Biochemist: The target is profilin from Heteroconchia: MGTLEQMPSSWNEYIGTVLSDSGHVSRSAIYGISDSRKWASSAGFDVTSDEVRSLVVGFTDPSRLWKDGVHLGGRKYTCTRSESSLIVGRESADGNGCVIFRCCKCLVIGTHEGEAHPGGCYSVVTKLGEYLKEHGI

The starting binder is a nanobody, numbered sequentially along its chain: EVQLVESGGGLVQPGGSLTLSCAASGSKRKIIDMAWYRQAPGKKRELVAGIIMGKRLKYMDSVKGRFTISRDNAKNSVYLQMNSLRAEDTAVYYCAAVQLTYPSPPLYWGQGTLVTVSS

Co-folded model of the target and the binder:
Amino acid sequence: MGTLEQMPSSWNEYIGTVLSDSGHVSRSAIYGISDSRKWASSAGFDVTSDEVRSLVVGFTDPSRLWKDGVHLGGRKYTCTRSESSLIVGRESADGNGCVIFRCCKCLVIGTHEGEAHPGGCYSVVTKLGEYLKEHGI
Amino acid sequence: EVQLVESGGGLVQPGGSLTLSCAASGSKRKIIDMAWYRQAPGKKRELVAGIIMGKRLKYMDSVKGRFTISRDNAKNSVYLQMNSLRAEDTAVYYCAAVQLTYPSPPLYWGQGTLVTVSS
Repeated sequence: MGTLEQMPSSWNEYIGTVLSDSGHVSRSAIYGISDSRKWASSAGFDVTSDEVRSLVVGFTDPSRLWKDGVHLGGRKYTCTRSESSLIVGRESADGNGCVIFRCCKCLVIGTHEGEAHPGGCYSVVTKLGEYLKEHGI
Repeated sequence: EVQLVESGGGLVQPGGSLTLSCAASGSKRKIIDMAWYRQAPGKKRELVAGIIMGKRLKYMDSVKGRFTISRDNAKNSVYLQMNSLRAEDTAVYYCAAVQLTYPSPPLYWGQGTLVTVSS
């Protein structure tokens, strides 16, 4: 993942540059909404197709997210916010959390560890997501 | 298809300045990043400066403080102000642009403009 010696020309390079290098995001990914396929992920962060489909459904019907939580790579978060373009989850004991932003064609996913600056992860994930959504992605 | 046209190259003395310009045209889809690369004879093409998602500026270490990249969003144009030029800045400079597409954003190149820094 990169310190840029080239411009990003893949979604993996974009999440590295915009999310990972911010220092606020532990793991990140972009998945397609229609087919649940990975566009990009940080190393070792694998959100399953079932987990992605559950998130997509949860943006229009969040009842399962509130009841069963947000699942990313087998890890469970309590859903604390659910809006038309935003899902936020928290892990109660450790201050870990996640942010999922729904764009037109994809989901932008980021996680953070610890309570020090959960707003940093929220900020960079939503900024990227809003930019992509504004541009029809 | 994106077409990139560079201008502003030329011969300049050490310590001098040049402004490079690049205009993007022909795009039916949004361009999210624009950048300048350079290639000196016998060397690999290298990123000089870039603007990522309209906001994030990146510079190679050797040009920091001397070169400034800027973008005019209305004209889909990118500029490189090069000050305090040195002989090692001699190269063909290429404009590059990344088009906002999925699943992979393609990178487009201009034809290049020659900058020669010489006494």

Structural biologist: Every structure and effect we discuss comes from prediction rather than measurement.

Biochemist: In the binder's CDR3, Leu100 rests against the target's Trp11, His135 and Ile137. Does the L100F mutant enhance binding?

Structural biologist: Yes, it enhances predicted binding and becomes the reference, the design we build on and compare against. Phe100 keeps Trp11 and Ile137 but leaves His135, while binder Tyr37 gains a hydrogen bond to target Gln6. An aromatic ring may fill this hydrophobic patch better than leucine.

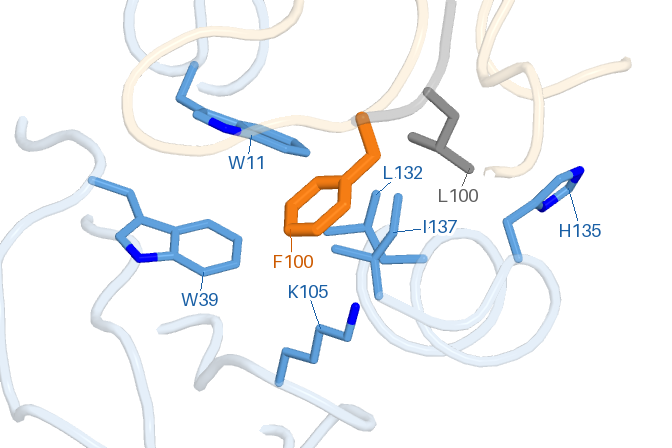
L100F beside target Trp11, His135 and Ile137, with the old side chain gray, the new one orange and target residues blue. Throughout, dashed lines are the polar contacts of just the one model drawn; some don't hold up in repeat predictions, and the text doesn't count them.

Biochemist: Ser104, in the same loop, only grazes target Trp11. Could S104R boost binding?

Structural biologist: No, it is expected to reduce binding, so serine stays. Arg104 merely brushes the target's Ser9 and Trp11, and binder Arg56 loses target Val18. The long, charged side chain seems to find no partner, though these contacts don't clearly explain the loss.

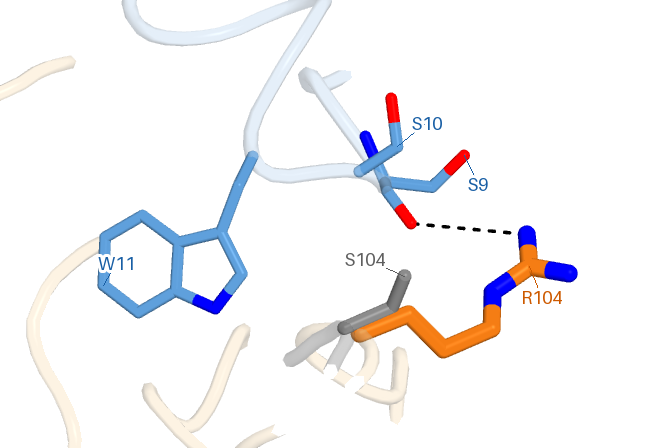
S104R with target Ser9, Ser10 and Trp11.

Biochemist: Gly54 in CDR2 hydrogen-bonds through its backbone to target Tyr131. Is binding preserved in the G54F mutant?

Structural biologist: No, predicted binding is greatly reduced, and glycine stays. The nanobody can no longer be placed reliably, so there are no new contacts to read. Perhaps this spot needs glycine's small size or backbone freedom.

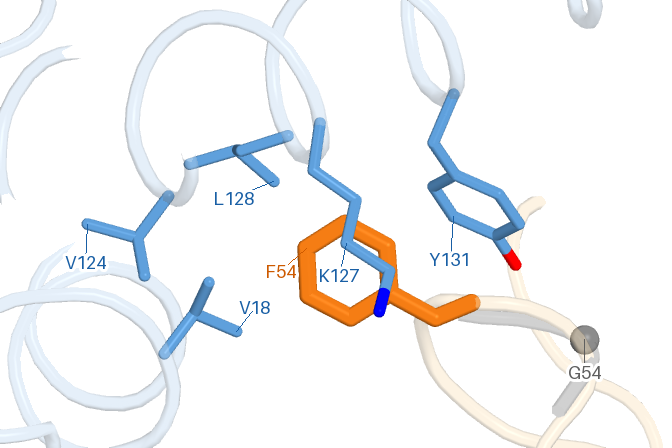
G54F with target Lys127, Leu128 and Tyr131.

Biochemist: Next door, binder Met53 lies against the target's Val18, Leu128 and Tyr131. What happens to affinity with M53F?

Structural biologist: Computed affinity falls, and the reference is unchanged. Phe53 reaches the same residues, so the contacts alone don't say why. A flexible methionine may follow this hydrophobic surface more closely than a rigid ring.

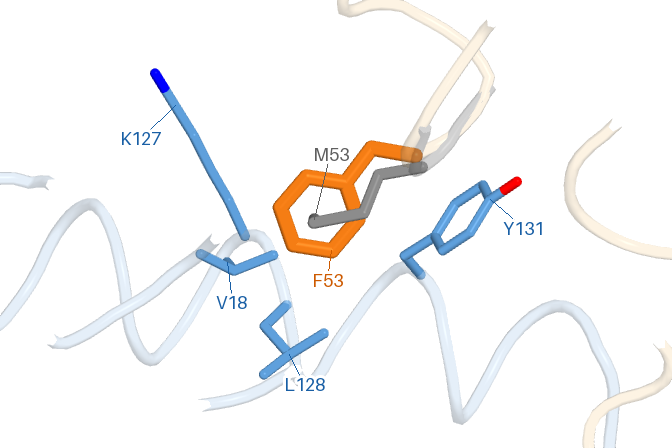
M53F among target Val18, Leu128 and Tyr131.

Biochemist: Ile52, also in CDR2, leans on target Met7 and Pro8. Does I52N hurt or help?

Structural biologist: It hurts predicted binding badly, so isoleucine stays. No dependable bound arrangement emerges. Asparagine is similar in size but polar, which probably makes it a poor partner for those nonpolar side chains.

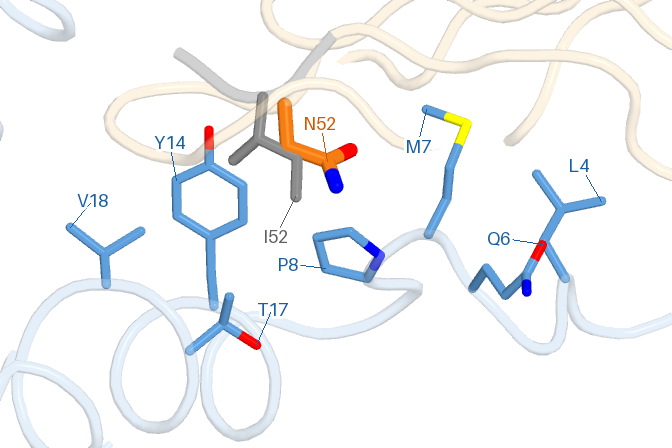
I52N near target Met7, Pro8 and Tyr14.

Biochemist: Now take D33S, I52L, F100V and Y102W together. Asp33 in CDR1 hydrogen-bonds to target Tyr14 and Tyr131. Binder Ile52 touches target Met7 and Pro8, binder Phe100 meets target Trp11 and Ile137, and binder Tyr102 covers target Trp39. Does this mutant enhance binding?

Structural biologist: No, it sharply reduces modelled binding, and none of the swaps is kept. Its position on the target is uncertain. Shortening residues 33 and 100 could cost hydrogen bonds and packing, but no single swap can be blamed.

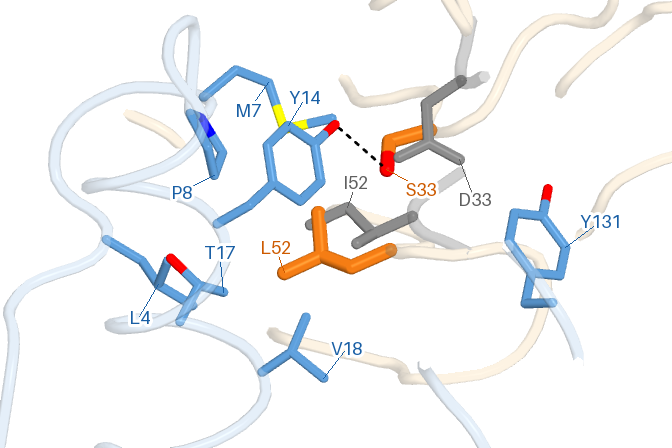
I52L and D33S with target Met7, Pro8, Tyr14 and Tyr131.

Biochemist: In CDR2, Met53 contacts target Val18, Leu128 and Tyr131, Gly54 bonds to that tyrosine, Arg56 touches that valine, and Lys58 skims target Leu4. Could M53W, G54K, R56W and K58W together boost binding?

Structural biologist: No, they are predicted to weaken it greatly, and the reference stands. There is no trustworthy complex to inspect. So much added bulk may overcrowd the loop, though the individual effects can't be separated.

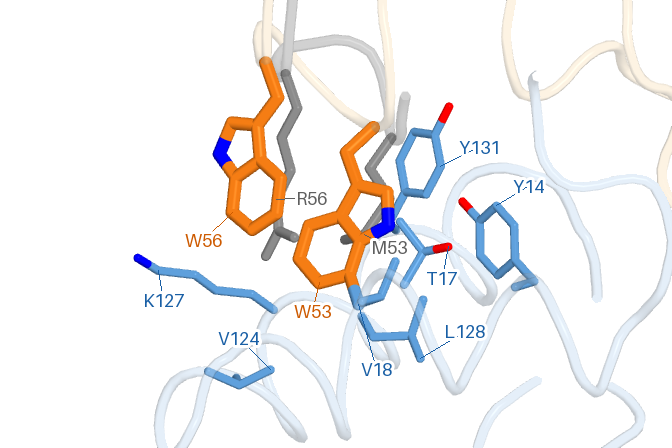
M53W and R56W with target Val18, Leu128 and Tyr131.

Biochemist: Return to binder Gly54 and its backbone bond to target Tyr131. Is binding preserved with G54M?

Structural biologist: No, it's reduced in the prediction, so glycine remains. Met54 settles against target Lys127, Leu128 and Tyr131, but the backbone bonds to Tyr131 from binder positions 54 and 32 disappear. Making room for a side chain apparently costs more than the new packing returns.

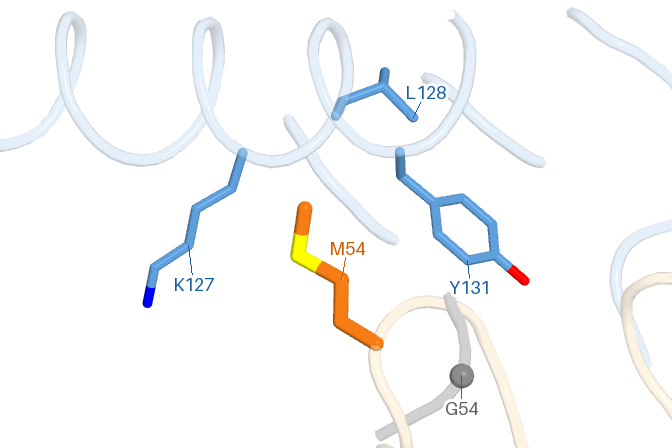
G54M beside target Lys127, Leu128 and Tyr131.

Biochemist: Ile32 in CDR1 sits against target Tyr131 and bonds to it through the backbone. What happens to affinity when I32V is introduced?

Structural biologist: Predicted affinity rises, making this the new reference. Val32 keeps those interactions and adds target His135, which binder Phe100 now touches too. Some contacts go elsewhere, including binder Thr101's backbone bond to target Trp11. A closer fit around His135 may outweigh those losses.

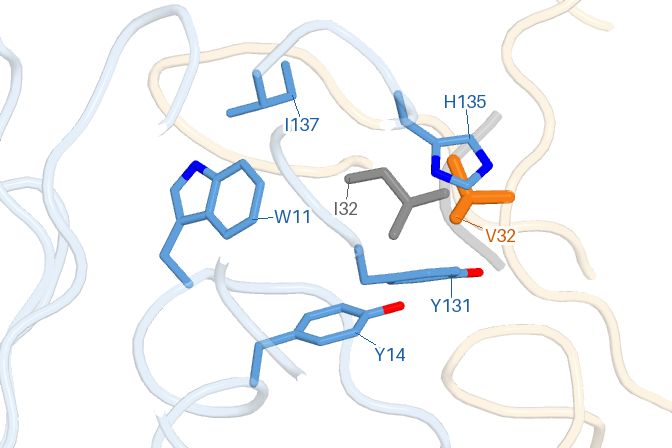
I32V with target Tyr131 and His135.

Biochemist: So binder Val32 now touches target Tyr131 and His135. Tell me whether V32R hurts or helps.

Structural biologist: It helps computed binding, and arginine goes into the reference. Arg32 gives up the backbone bond but still lies along both rings, and forms a salt bridge with target Glu134. Binder Thr101 also regains its bond to target Trp11. Arginine probably suits this site because its hydrocarbon stem preserves packing while its charged tip reaches the acid.

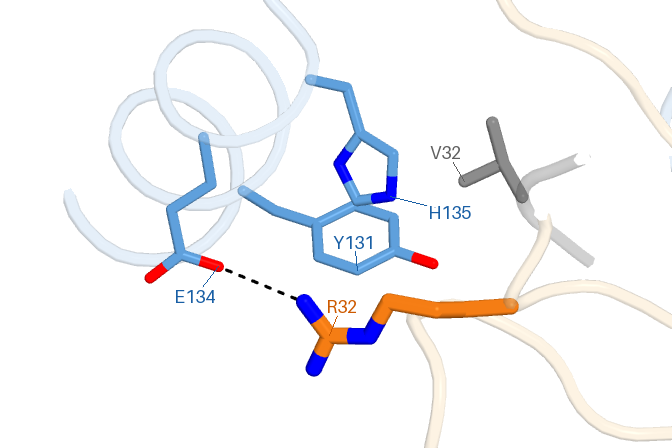
V32R with target Tyr131, Glu134 and His135.

Biochemist: Tyr102 in CDR3 rests on target Trp39. Does the Y102E mutant enhance binding?

Structural biologist: No, predicted binding drops steeply, and the swap is discarded. Glu102 keeps Trp39 and even forms a salt bridge with target Lys105. However, binder Val98 loses target Met7 and Tyr14, and binder Ser104 loses its bond to the backbone of target Ser9. The bridge may not repay a disturbed loop and the cost of stripping water from a carboxylate.

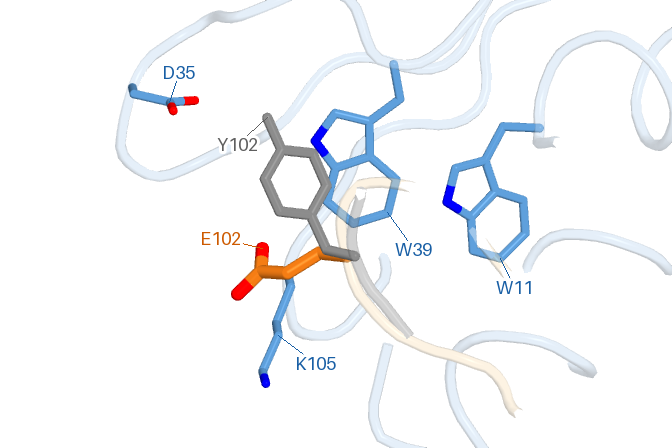
Y102E near target Asp35, Trp39 and Lys105.

Biochemist: Could the opposite charge, Y102K, boost binding at that same contact with target Trp39?

Structural biologist: No, binding is expected to stay about level, so the reference keeps tyrosine. Lys102 still touches Trp39, suggesting that a ring is optional here. The contacts with target Met7 and Ser9 that glutamate loses also go with lysine, so glutamate's penalty more plausibly reflects its negative charge or the lost packing on target Tyr14.

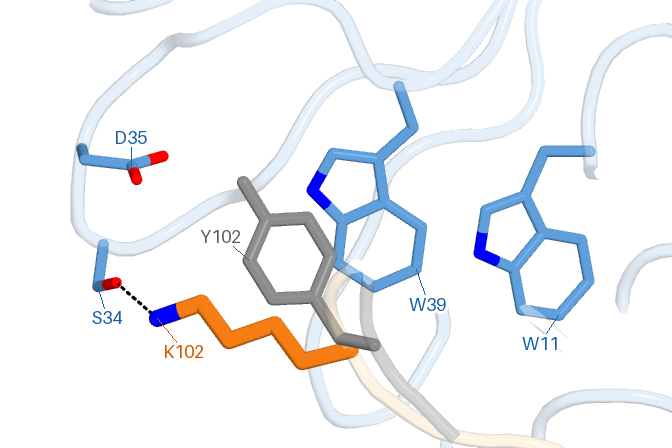
Y102K near target Asp35 and Trp39.

Biochemist: Binder Phe100 now nestles among target Trp11, Tyr14, Tyr131, Leu132 and His135. Is binding preserved in F100W?

Structural biologist: No, modelled binding is reduced, and phenylalanine stays. Trp100 touches all of those plus target Ile137, while binder Val98 loses target Met7 and binder Ser104 loses its bond to target Ser9. Y102K tolerates those same losses, so they are a weak explanation. The larger ring may simply fit less comfortably.

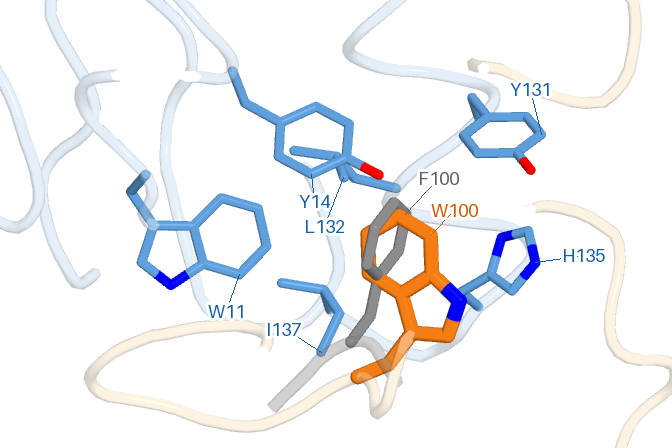
F100W among target Trp11, Tyr14, Tyr131, Leu132, His135 and Ile137.

Biochemist: Binder Asp33 hydrogen-bonds to the target's Tyr14 and Tyr131. What happens to affinity with D33E?

Structural biologist: Computed affinity falls a long way, so aspartate stays. Glu33 holds Tyr14 but lets go of Tyr131, and binder Ile52 loses target Leu4 and Pro8. The charge is identical, so the extra methylene probably puts the carboxylate out of position to bridge the tyrosines.

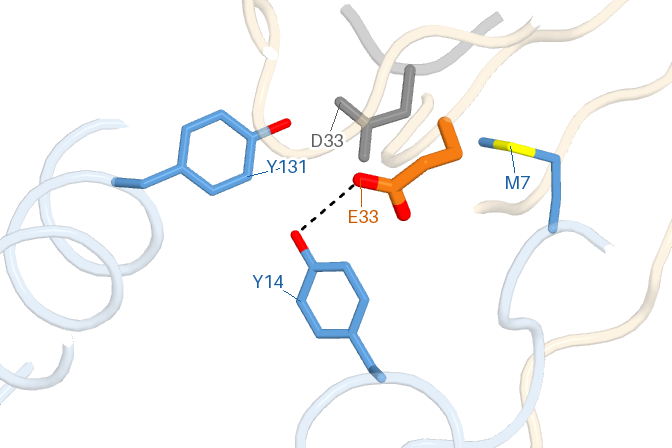
D33E with target Met7, Tyr14 and Tyr131.

Biochemist: G54P replaces the binder glycine whose backbone bonds to target Tyr131. Does that hurt or help?

Structural biologist: It hurts predicted binding severely and isn't kept. Pro54 makes no lasting contact with the target, and binder Ile52 and Lys58 lose target Leu4, although CDR1 gains contacts with target His135. Taken with phenylalanine and methionine, this suggests the loop needs a shape or close approach that glycine best allows.

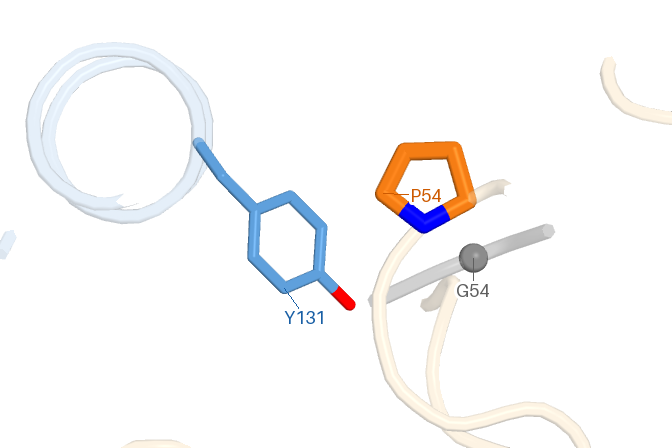
G54P beside target Tyr131.

Biochemist: Binder Met53 still lies against target Val18, Leu128 and Tyr131. Does M53R enhance binding?

Structural biologist: No, it greatly reduces expected binding, and methionine stays. The prediction gives no convincing placement for this mutant. Arginine is flexible too, but it would probably bring a charge into a hydrophobic patch.

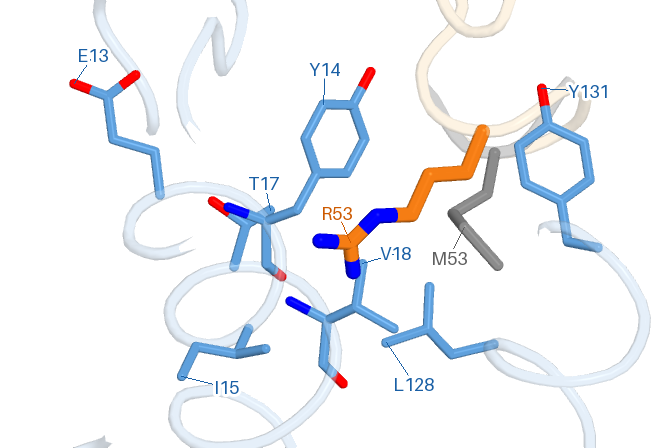
M53R, overlaid on the reference pose, with target Val18, Leu128 and Tyr131.

Biochemist: In CDR3, Thr101 and Pro103 make backbone bonds to target Trp11, and Tyr102 touches target Trp39. Binder Pro105 lies along target Ser9, Ser10, Trp11 and Tyr14. Could T101S, Y102P, P103G and P105I together boost binding?

Structural biologist: Yes, they are predicted to boost it, and all enter the reference. In the binder, Ser101 keeps the bond to Trp11, Pro102 keeps Trp39, and Gly103 only brushes those tryptophans. Ile105 retains proline's partners and adds target Pro8, while binder Ser104 gains a backbone bond to target Trp11. Redistributing rigid and flexible residues may seat the loop better, but no swap can be credited alone.

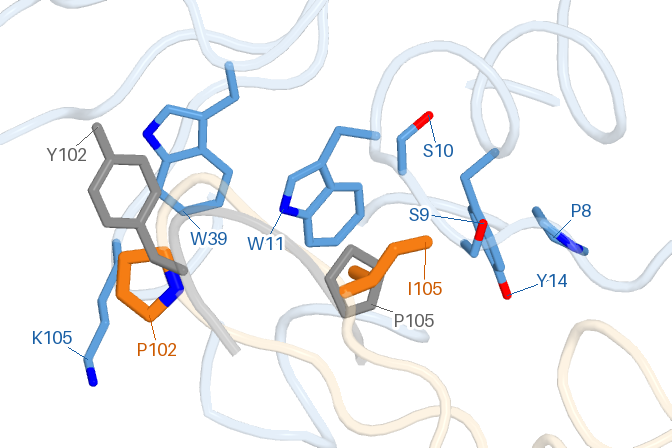
P105I and Y102P with target Pro8, Trp11, Tyr14 and Trp39.

Biochemist: M53Y puts tyrosine where the binder's methionine meets target Val18, Leu128 and Tyr131. Is binding preserved?

Structural biologist: No, predicted binding is reduced, so the reference holds. Tyr53 loses Leu128 and only skims target Pro8, Tyr14, Thr17, Val18 and Tyr131, while binder Ile52 comes away from Pro8 and Tyr14. As with phenylalanine, a rigid ring seems to fit less well.

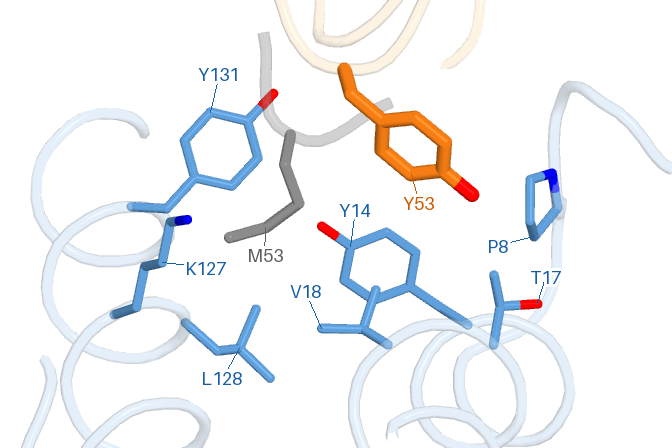
M53Y with target Tyr14, Val18, Leu128 and Tyr131.

Biochemist: Which design is best overall?

Structural biologist: The current reference, whose predicted binding is far better than the starting binder's and whose interface is modelled with confidence. It carries I32R, L100F, T101S, Y102P, P103G and P105I: EVQLVESGGGLVQPGGSLTLSCAASGSKRKIRDMAWYRQAPGKKRELVAGIIMGKRLKYMDSVKGRFTISRDNAKNSVYLQMNSLRAEDTAVYYCAAVQFSPGSIPLYWGQGTLVTVSS

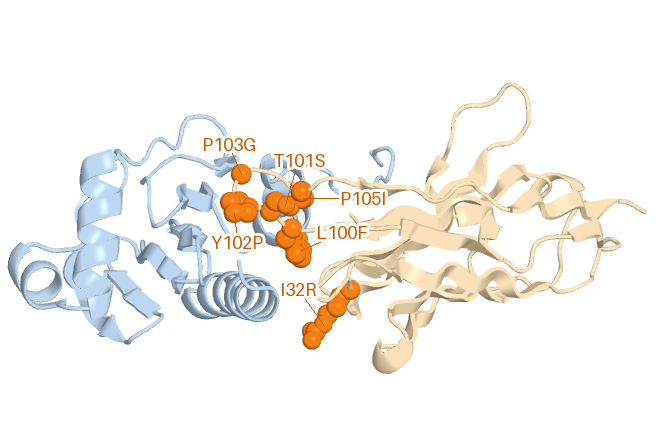
The whole final complex, with the target pale blue, the binder pale orange and side chains that differ from the start as orange spheres.

Biochemist: What does this target want from a binder?

Structural biologist: The predictions favor a close fit around the target's Trp11, Tyr14 and Tyr131. At binder position 100, phenylalanine suits that aromatic cluster better than leucine or tryptophan. Position 33 favors a short aspartate bridging the tyrosines, and position 32 an arginine that lies along target Tyr131 and His135 and reaches Glu134.

In CDR2, they favor hydrophobic Ile52 against target Met7 and Pro8, flexible, uncharged Met53 against target Val18 and Leu128, and Gly54 with its backbone bond to target Tyr131. In CDR3, Ser101, Pro102, Gly103 and Ile105 are favored as a set, with the loop's backbone bonding to target Trp11. The binder's Ala35, Tyr37 and Leu47 also surround target Met7, though no swap tests them.

The changes to avoid are a longer acid at binder position 33, polar asparagine at 52, rings or a positive charge at 53, replacement of glycine at 54, glutamate at 102 and arginine at 104. An added contact or salt bridge is not enough by itself: the predictions favor additions that leave the surrounding fit largely intact.